# Design review: a nanobody against a DUF1659 protein

The target is a DUF1659 domain-containing protein from Oscillospiraceae, and the sequence used may be one domain of it.

Target sequence: MDIEYLLKKSCISLEGQAFTTYGIAAVELRSRKTQFEITDVSLDKAFVSNLVKILNSSKIEICHFSEVVTDELNK

The binder is a 117-residue nanobody (VHH), numbered sequentially along its chain rather than by an antibody scheme.

Starting sequence: QWQLVESGGGLVQAGGSLRLSCTASGFDFGLSIMGWYRQTAGNEREWVAFIFISKETIYADSVKGRFTISRDNAKNTVYLQMNSLKPEDTAVYYCAARDDDPKDMSWGQGTPVTVSS

Predicted structure:
Amino acid sequence: MDIEYLLKKSCISLEGQAFTTYGIAAVELRSRKTQFEITDVSLDKAFVSNLVKILNSSKIEICHFSEVVTDELNK
Amino acid sequence: QWQLVESGGGLVQAGGSLRLSCTASGFDFGLSIMGWYRQTAGNEREWVAFIFISKETIYADSVKGRFTISRDNAKNTVYLQMNSLKPEDTAVYYCAARDDDPKDMSWGQGTPVTVSS
């Protein structure tokens, strides 16, 4: 299964405050269907964008997606 | 099936402190935003705090500087340290979790907190 990881921007609105959040979607290239998504990873776009870069450049298999994300968050 | 169990509520005098805990089971705790809401009788649930999987935190204006949310992913537990409590903080406090579907919230049964003047 060929996976591309994409930055996913979201908005959370709480008590009239808006928070832009960044998550990651794992998309199967052939079908273009999202296979799995980790939403709202961080408020820091640069951090999540770098994580997406690592996932794609290392060609991380989808079964390791969550593990890689949590490992990077614990550094 | 997600289960969230709150504890630590009780009666406390104004100016006092309480620490709430919420233990989660049945889901991947480390991939979920965790949060606290509170509710007074006759009103809708009110957001209090969220903690992201990155451990970044956001707070309602009414509790900023007084409440601290934290998480221990090894114990599948989220905490709410409530300091400088006011009678207005009297409510039932609910632990909440958001998964991959941002419209779906899982809730605990709530833990009541009463702040006396």

The site spans the target's Thr39–Asp44 loop, strand residues including Ile12, Leu14, Phe19 and Ile38, and a helical surface bearing Thr70 and Leu73. The nanobody meets it with all three CDR loops and part of its framework.

All structures and outcomes here are computed predictions, not measurements. Each candidate is built on and compared with the baseline, meaning the best design so far.

## CDR2 and the surface around the target's loop

If the binder undergoes E56Q+R98N, its complex with the target is predicted to form far less readily. In the baseline, Glu56 hydrogen-bonds to target Ser42 and the backbone of Leu43, while binder Arg98 rests against target Ile12. The candidate cannot be placed reliably on the target, so its contacts are unknown and neither mutation can be singled out. Both are dropped.

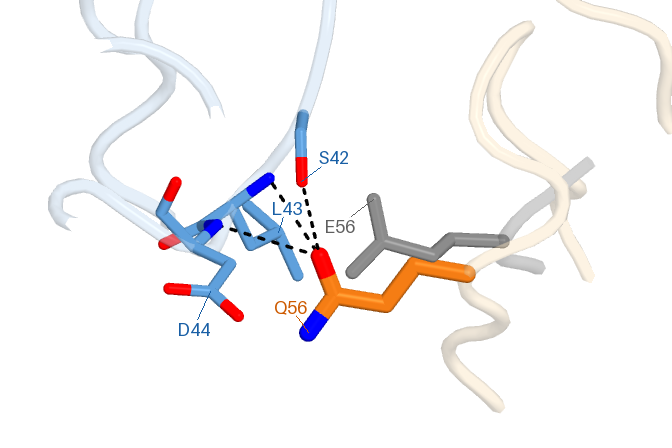
E56Q is shown near target Ser42, Leu43 and Asp44, with the old side chain gray, the new one orange and target residues blue. Each close-up shows one of several predicted models, with close polar atoms joined by dashes; the description keeps to bonds found in a majority of the models.

Provided F52V+I58L is present, the binder's hold is expected to loosen. Binder Phe52 lies across target Ile12, Thr21, Asp40 and Leu43, whereas valine only grazes the loop. Leu58 keeps isoleucine's contact with target Phe19 and adds Leu43. The lost packing at 52 is the likelier cost, though the pair does not isolate it. The baseline stays.

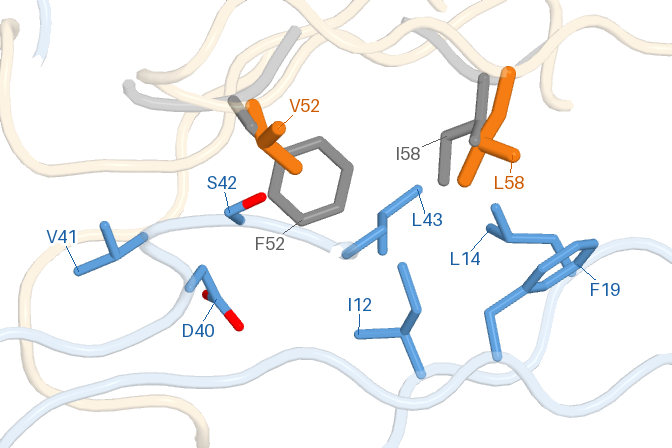
F52V+I58L is shown with target Ile12, Leu14, Phe19 and Asp40 through Leu43.

Carrying L31N+E56R, the modelled complex appears far less stable than the baseline. No dependable binding arrangement emerges. Plausibly, polar asparagine suits target Ile38 less well than Leu31 does, and arginine cannot accept hydrogen bonds from the loop as Glu56 can. Neither mutation is kept.

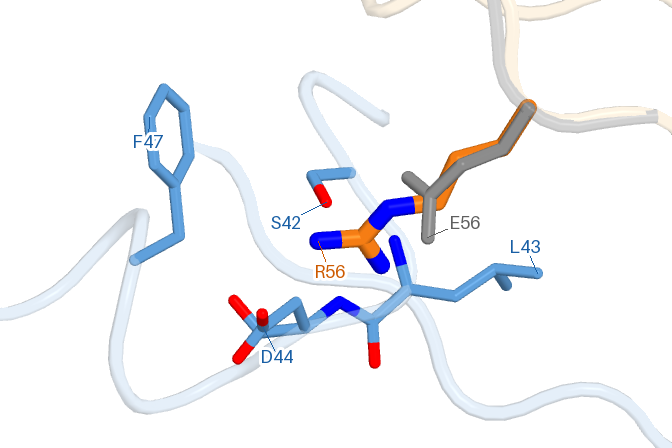
E56R, laid onto the earlier design's pose, is shown beside target Ser42, Leu43, Asp44 and Phe47.

If the binder undergoes I53L, the complex is predicted to form about as readily. Both side chains touch target Val41 and Leu73, suggesting that this hydrophobic patch accepts either branching pattern. The baseline retains Ile53.

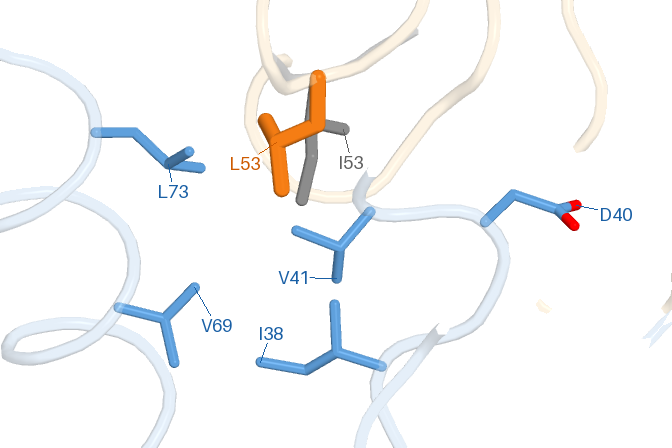
I53L is shown among target Ile38, Val41, Val69 and Leu73.

## CDR3, CDR1 and the flanks of the CDR2 patch

Provided D100N is present, the binder's predicted hold tightens. Asp100 in CDR3 only brushes target Thr39, but asparagine hydrogen-bonds to that residue and to the backbones of Glu37 and Thr39. Its amide can donate hydrogen bonds, which a carboxylate cannot, and removing a negative charge may also help beside this acidic stretch.

Elsewhere, binder Leu31, Asp101 and Lys103 gain contact with target Thr70, Phe36 and Thr39, respectively, while binder Ser54 loses its backbone-to-backbone bond with target Val41. D100N enters the baseline.

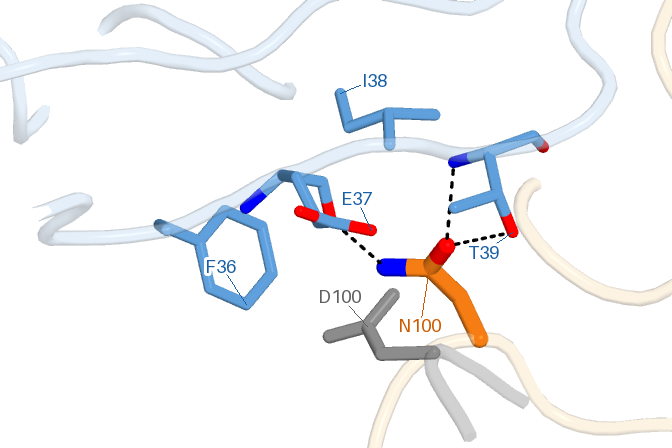
D100N is shown alongside target Phe36, Glu37, Ile38 and Thr39.

With L31I+F52A, the computed complex appears much less stable than the baseline. Ile31 loses leucine's contacts with target Ile38 and Thr70, and Ala52 scarcely reaches the loop. The binder shifts, bringing its Phe50 onto target Ile12, Thr21 and Asp40, while its Ile33 and Trp47 leave target Asp40 and Glu15, respectively. Phe50 may be filling the space vacated by the ring at 52. The pair is discarded.

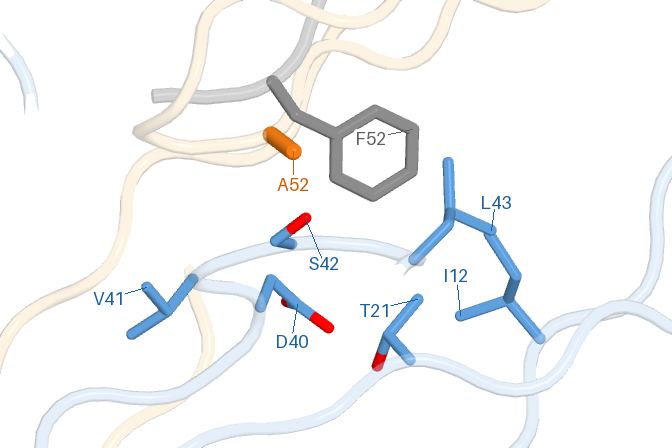
F52A is shown with target Ile12, Thr21 and Asp40 through Leu43.

If the binder takes on E56H+N100K, the complex is expected to form far less readily. His56 still touches target Leu43 and Lys100 touches target Thr39, but the hydrogen bonds at both positions disappear. So does the packing by binder Leu31, Asp101 and Lys103 that arrived with D100N. Mere contact seems a poor substitute for bonds to the target's backbone, and the baseline stands.

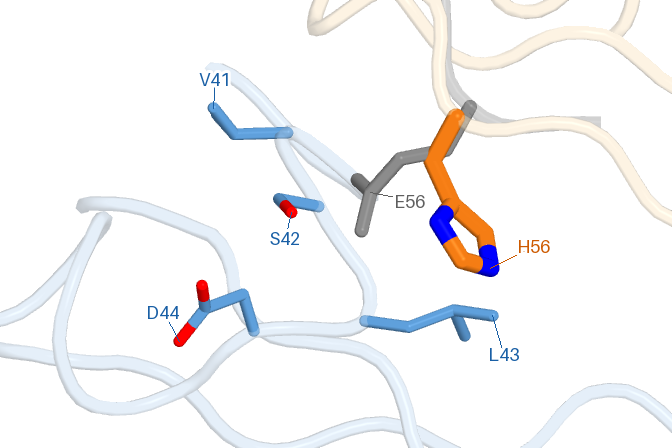
E56H is shown next to target Val41, Ser42, Leu43 and Asp44.

With L31F+R98K present, the binder's hold is predicted to loosen. Phe31 finds no lasting partner in place of target Ile38 and Thr70. Lys98 preserves the salt bridge that Arg98 now makes with target Asp40 and adds a hydrogen bond to Thr39. Binder Phe29 and Ser32 gain contacts, but Phe52, Asn100 and Asp101 each lose ground. A poor fit at 31 is a reasonable, unproven explanation. Neither mutation goes forward.

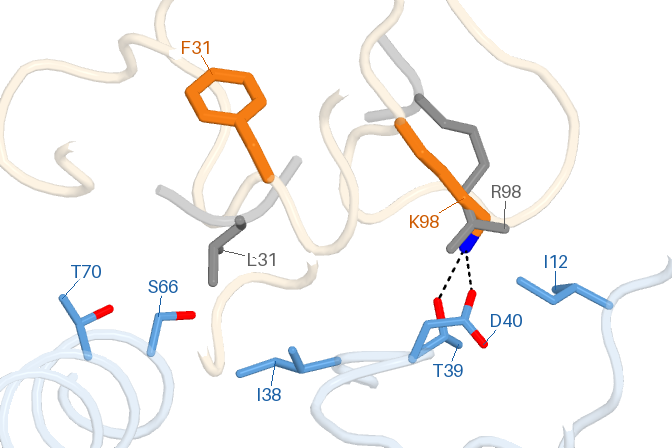
L31F+R98K is shown with target Ile38, Thr39, Asp40, Ser66 and Thr70.

Carrying I58V+K103D, the modelled complex appears far less stable than the baseline. Val58 maintains contact with target Phe19, whereas Asp103 loses lysine's contact with target Thr39. Among other shifts, binder Phe52 leaves target Asp40 and binder Asp101 leaves target Phe36. Repulsion between the new carboxylate and Asp40 could contribute, as could the smaller side chain at 58. Both mutations are set aside.

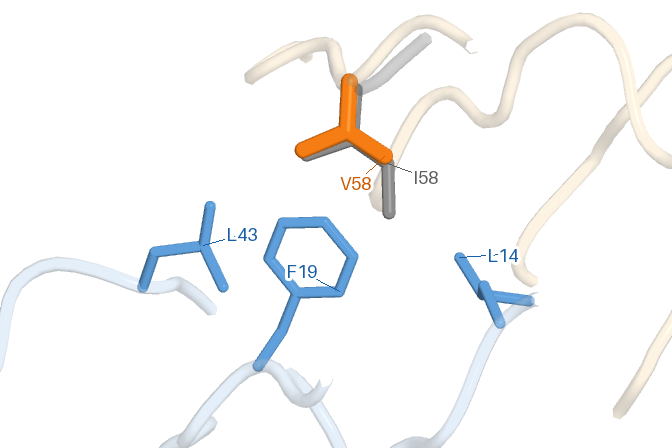
I58V is shown near target Leu14, Phe19 and Leu43.

If the binder undergoes K103R, the complex is predicted to form about as readily. Arginine keeps the contact with target Thr39 and adds a salt bridge to Asp40. The contacts do not explain why this brings no clear gain. Lys103 remains.

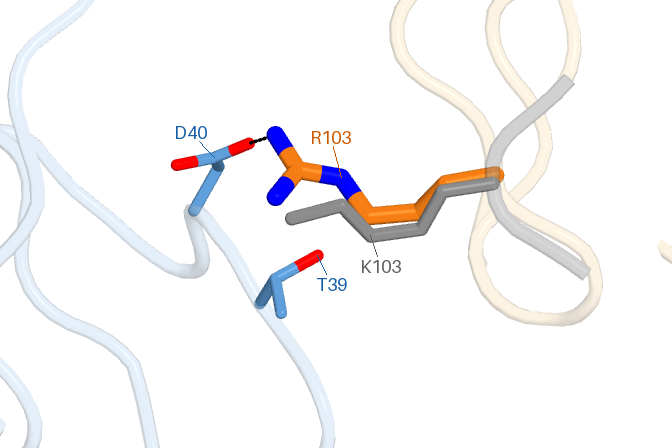
K103R is shown beside target Thr39 and Asp40.

## CDR1 and CDR2 between the target's helix and loop

Provided F52L+I53L is present, the binder's hold is expected to loosen. Leu52 touches target Ser42 and Leu43 but gives up the ring's contacts with Ile12, Thr21 and Asp40. Leu53 keeps target Val41 but loses Leu73, and binder Asp101 and Lys103 lose their packing. Since I53L alone is neutral on the starting design, F52L or the combination is the likelier cause. The baseline is unchanged.

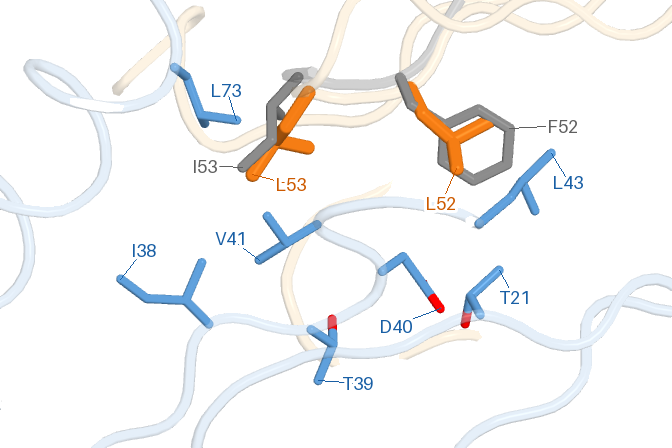
F52L+I53L is shown with target Thr21, Asp40, Val41, Leu43 and Leu73.

Carrying G30I+F52L, the computed complex appears more stable than the baseline. Gly30 in CDR1 hardly reaches target Thr70, while isoleucine supplies a side chain that settles against it. Leu52 makes the same exchange of contacts as in the preceding candidate. This points to the added helix contact as the benefit, although G30I is not tested alone. Both mutations join the baseline.

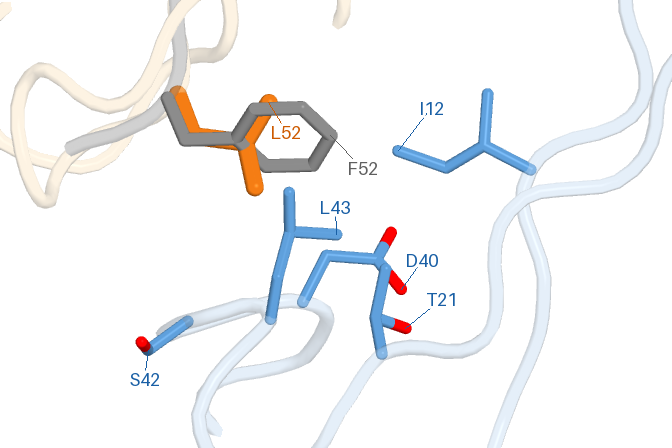
F52L is shown among target Ile12, Thr21, Asp40, Ser42 and Leu43.

If the binder undergoes I53F+K103H, the complex is predicted to form much less readily. Phe53 keeps target Leu73 but trades Val41 for Thr70, and neighboring binder Ser54 loses its side-chain bond to the Val41 backbone and its packing against target Ser42. His103 no longer holds target Thr39. The larger ring may draw CDR2 off the loop, but the loss of lysine's charge could also matter. Neither is retained.

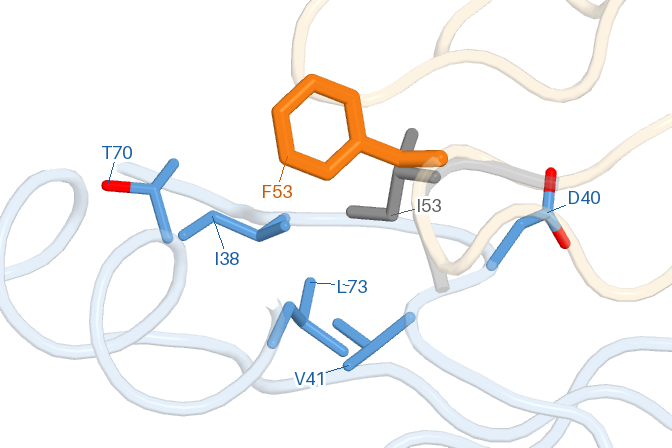
I53F is shown with target Ile38, Asp40, Val41, Thr70 and Leu73.

Provided I53L+E56S is present, the binder's predicted hold tightens. Leu53 retains target Val41 and Leu73, and the backbones of binder Leu53 and Ser54 now bond to that of Val41. Ser56 preserves glutamate's hydrogen bonds to target Ser42 and the Leu43 backbone. Binder Ile30 also reaches target Leu73, and binder Leu52 reaches Val41. The shorter serine may let CDR2 sit closer, though the gain belongs to the pair, which is carried forward.

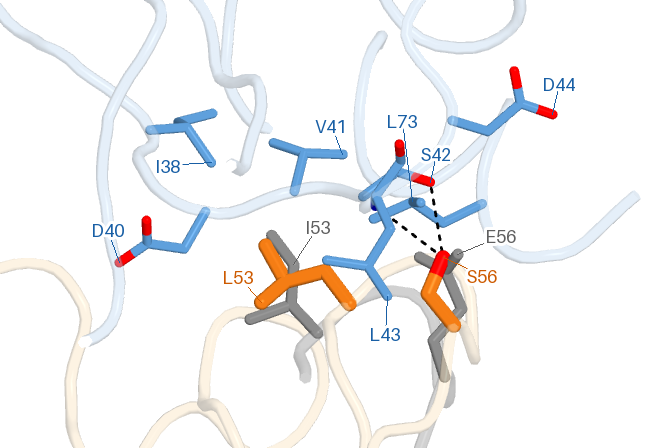
I53L+E56S is shown with target Asp40 through Asp44 and Leu73.

With S54I, the modelled complex appears far less stable than the baseline. Serine's hydroxyl bonds to the backbone of target Val41 and to Ser42. Isoleucine keeps the backbone pairing and adds packing against target Val41 and Leu73, but cannot make the hydroxyl's bonds. Binder Ile30, Ile33 and Leu52 also lose contacts. Either added bulk or lost polarity could be responsible, and Ser54 stays.

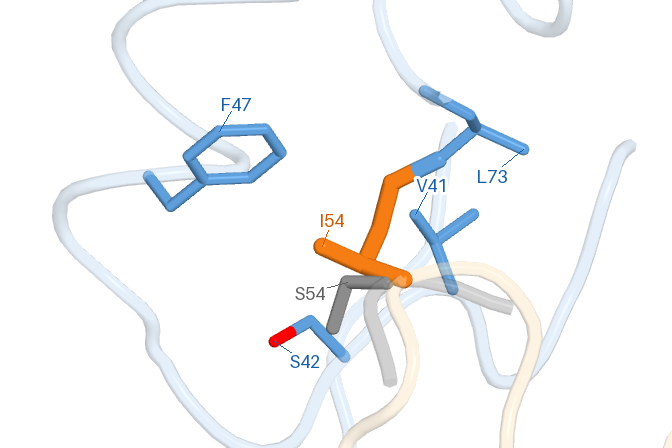
S54I is shown among target Val41, Ser42, Phe47 and Leu73.

If the binder undergoes S54T, the complex is expected to form far less readily. Threonine preserves serine's hydrogen bonds and adds packing against target Val41 and Leu73, so the contacts do not explain the result. Threonine and isoleucine both branch at the beta carbon, which suggests that crowding, beyond any loss of a hydroxyl, limits this position. The mutation is rejected.

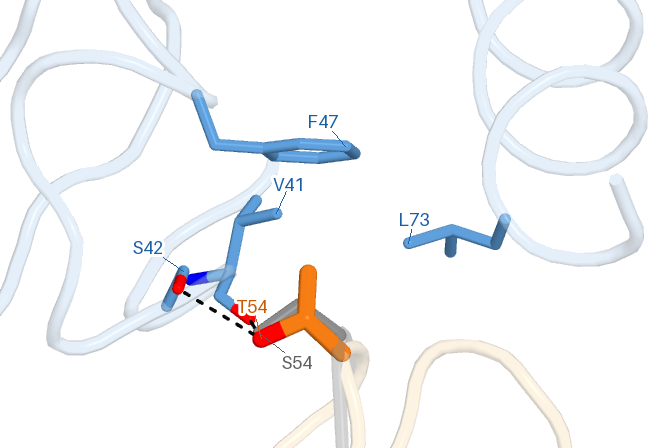
S54T is shown among target Val41, Ser42, Phe47 and Leu73.

## The interface as a whole

The best design carries G30I+F52L+I53L+E56S+D100N and is predicted to bind far better than the starting nanobody.

Final sequence: QWQLVESGGGLVQAGGSLRLSCTASGFDFILSIMGWYRQTAGNEREWVAFILLSKSTIYADSVKGRFTISRDNAKNTVYLQMNSLKPEDTAVYYCAARDNDPKDMSWGQGTPVTVSS

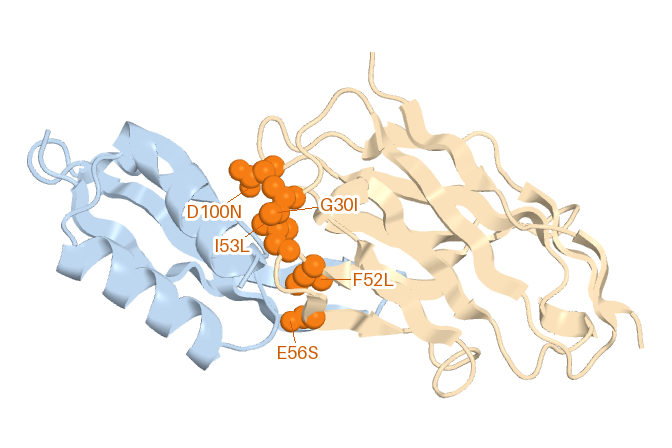
The final complex is shown with the target pale blue, the binder pale orange and the side chains that differ from the start as orange spheres.

The predictions favor a CDR2 that pairs its backbone with target Val41, with aliphatic packing at binder position 53 and small hydrogen-bonding side chains at 54 and 56. Position 52 appears to need a substantial hydrophobic residue, either phenylalanine or, alongside Ile30, leucine. In CDR1, Ile30 and Leu31 cover target Thr70, Leu73 and Ile38. Binder Trp47, Phe50 and Ile58 cover target Leu14 and Phe19, though positions 47 and 50 remain untested.

In CDR3, the predictions favor a neutral amide at 100 for the target's backbone, arginine at 98 opposite target Asp40, and lysine or arginine at 103. They most directly disfavor beta-branched residues at binder position 54. On the weaker evidence of paired mutations, they also argue against replacing Leu31, shrinking 52 to valine or alanine, and placing phenylalanine at 53, glutamine, histidine or arginine at 56, lysine at 100, or aspartate or histidine at 103.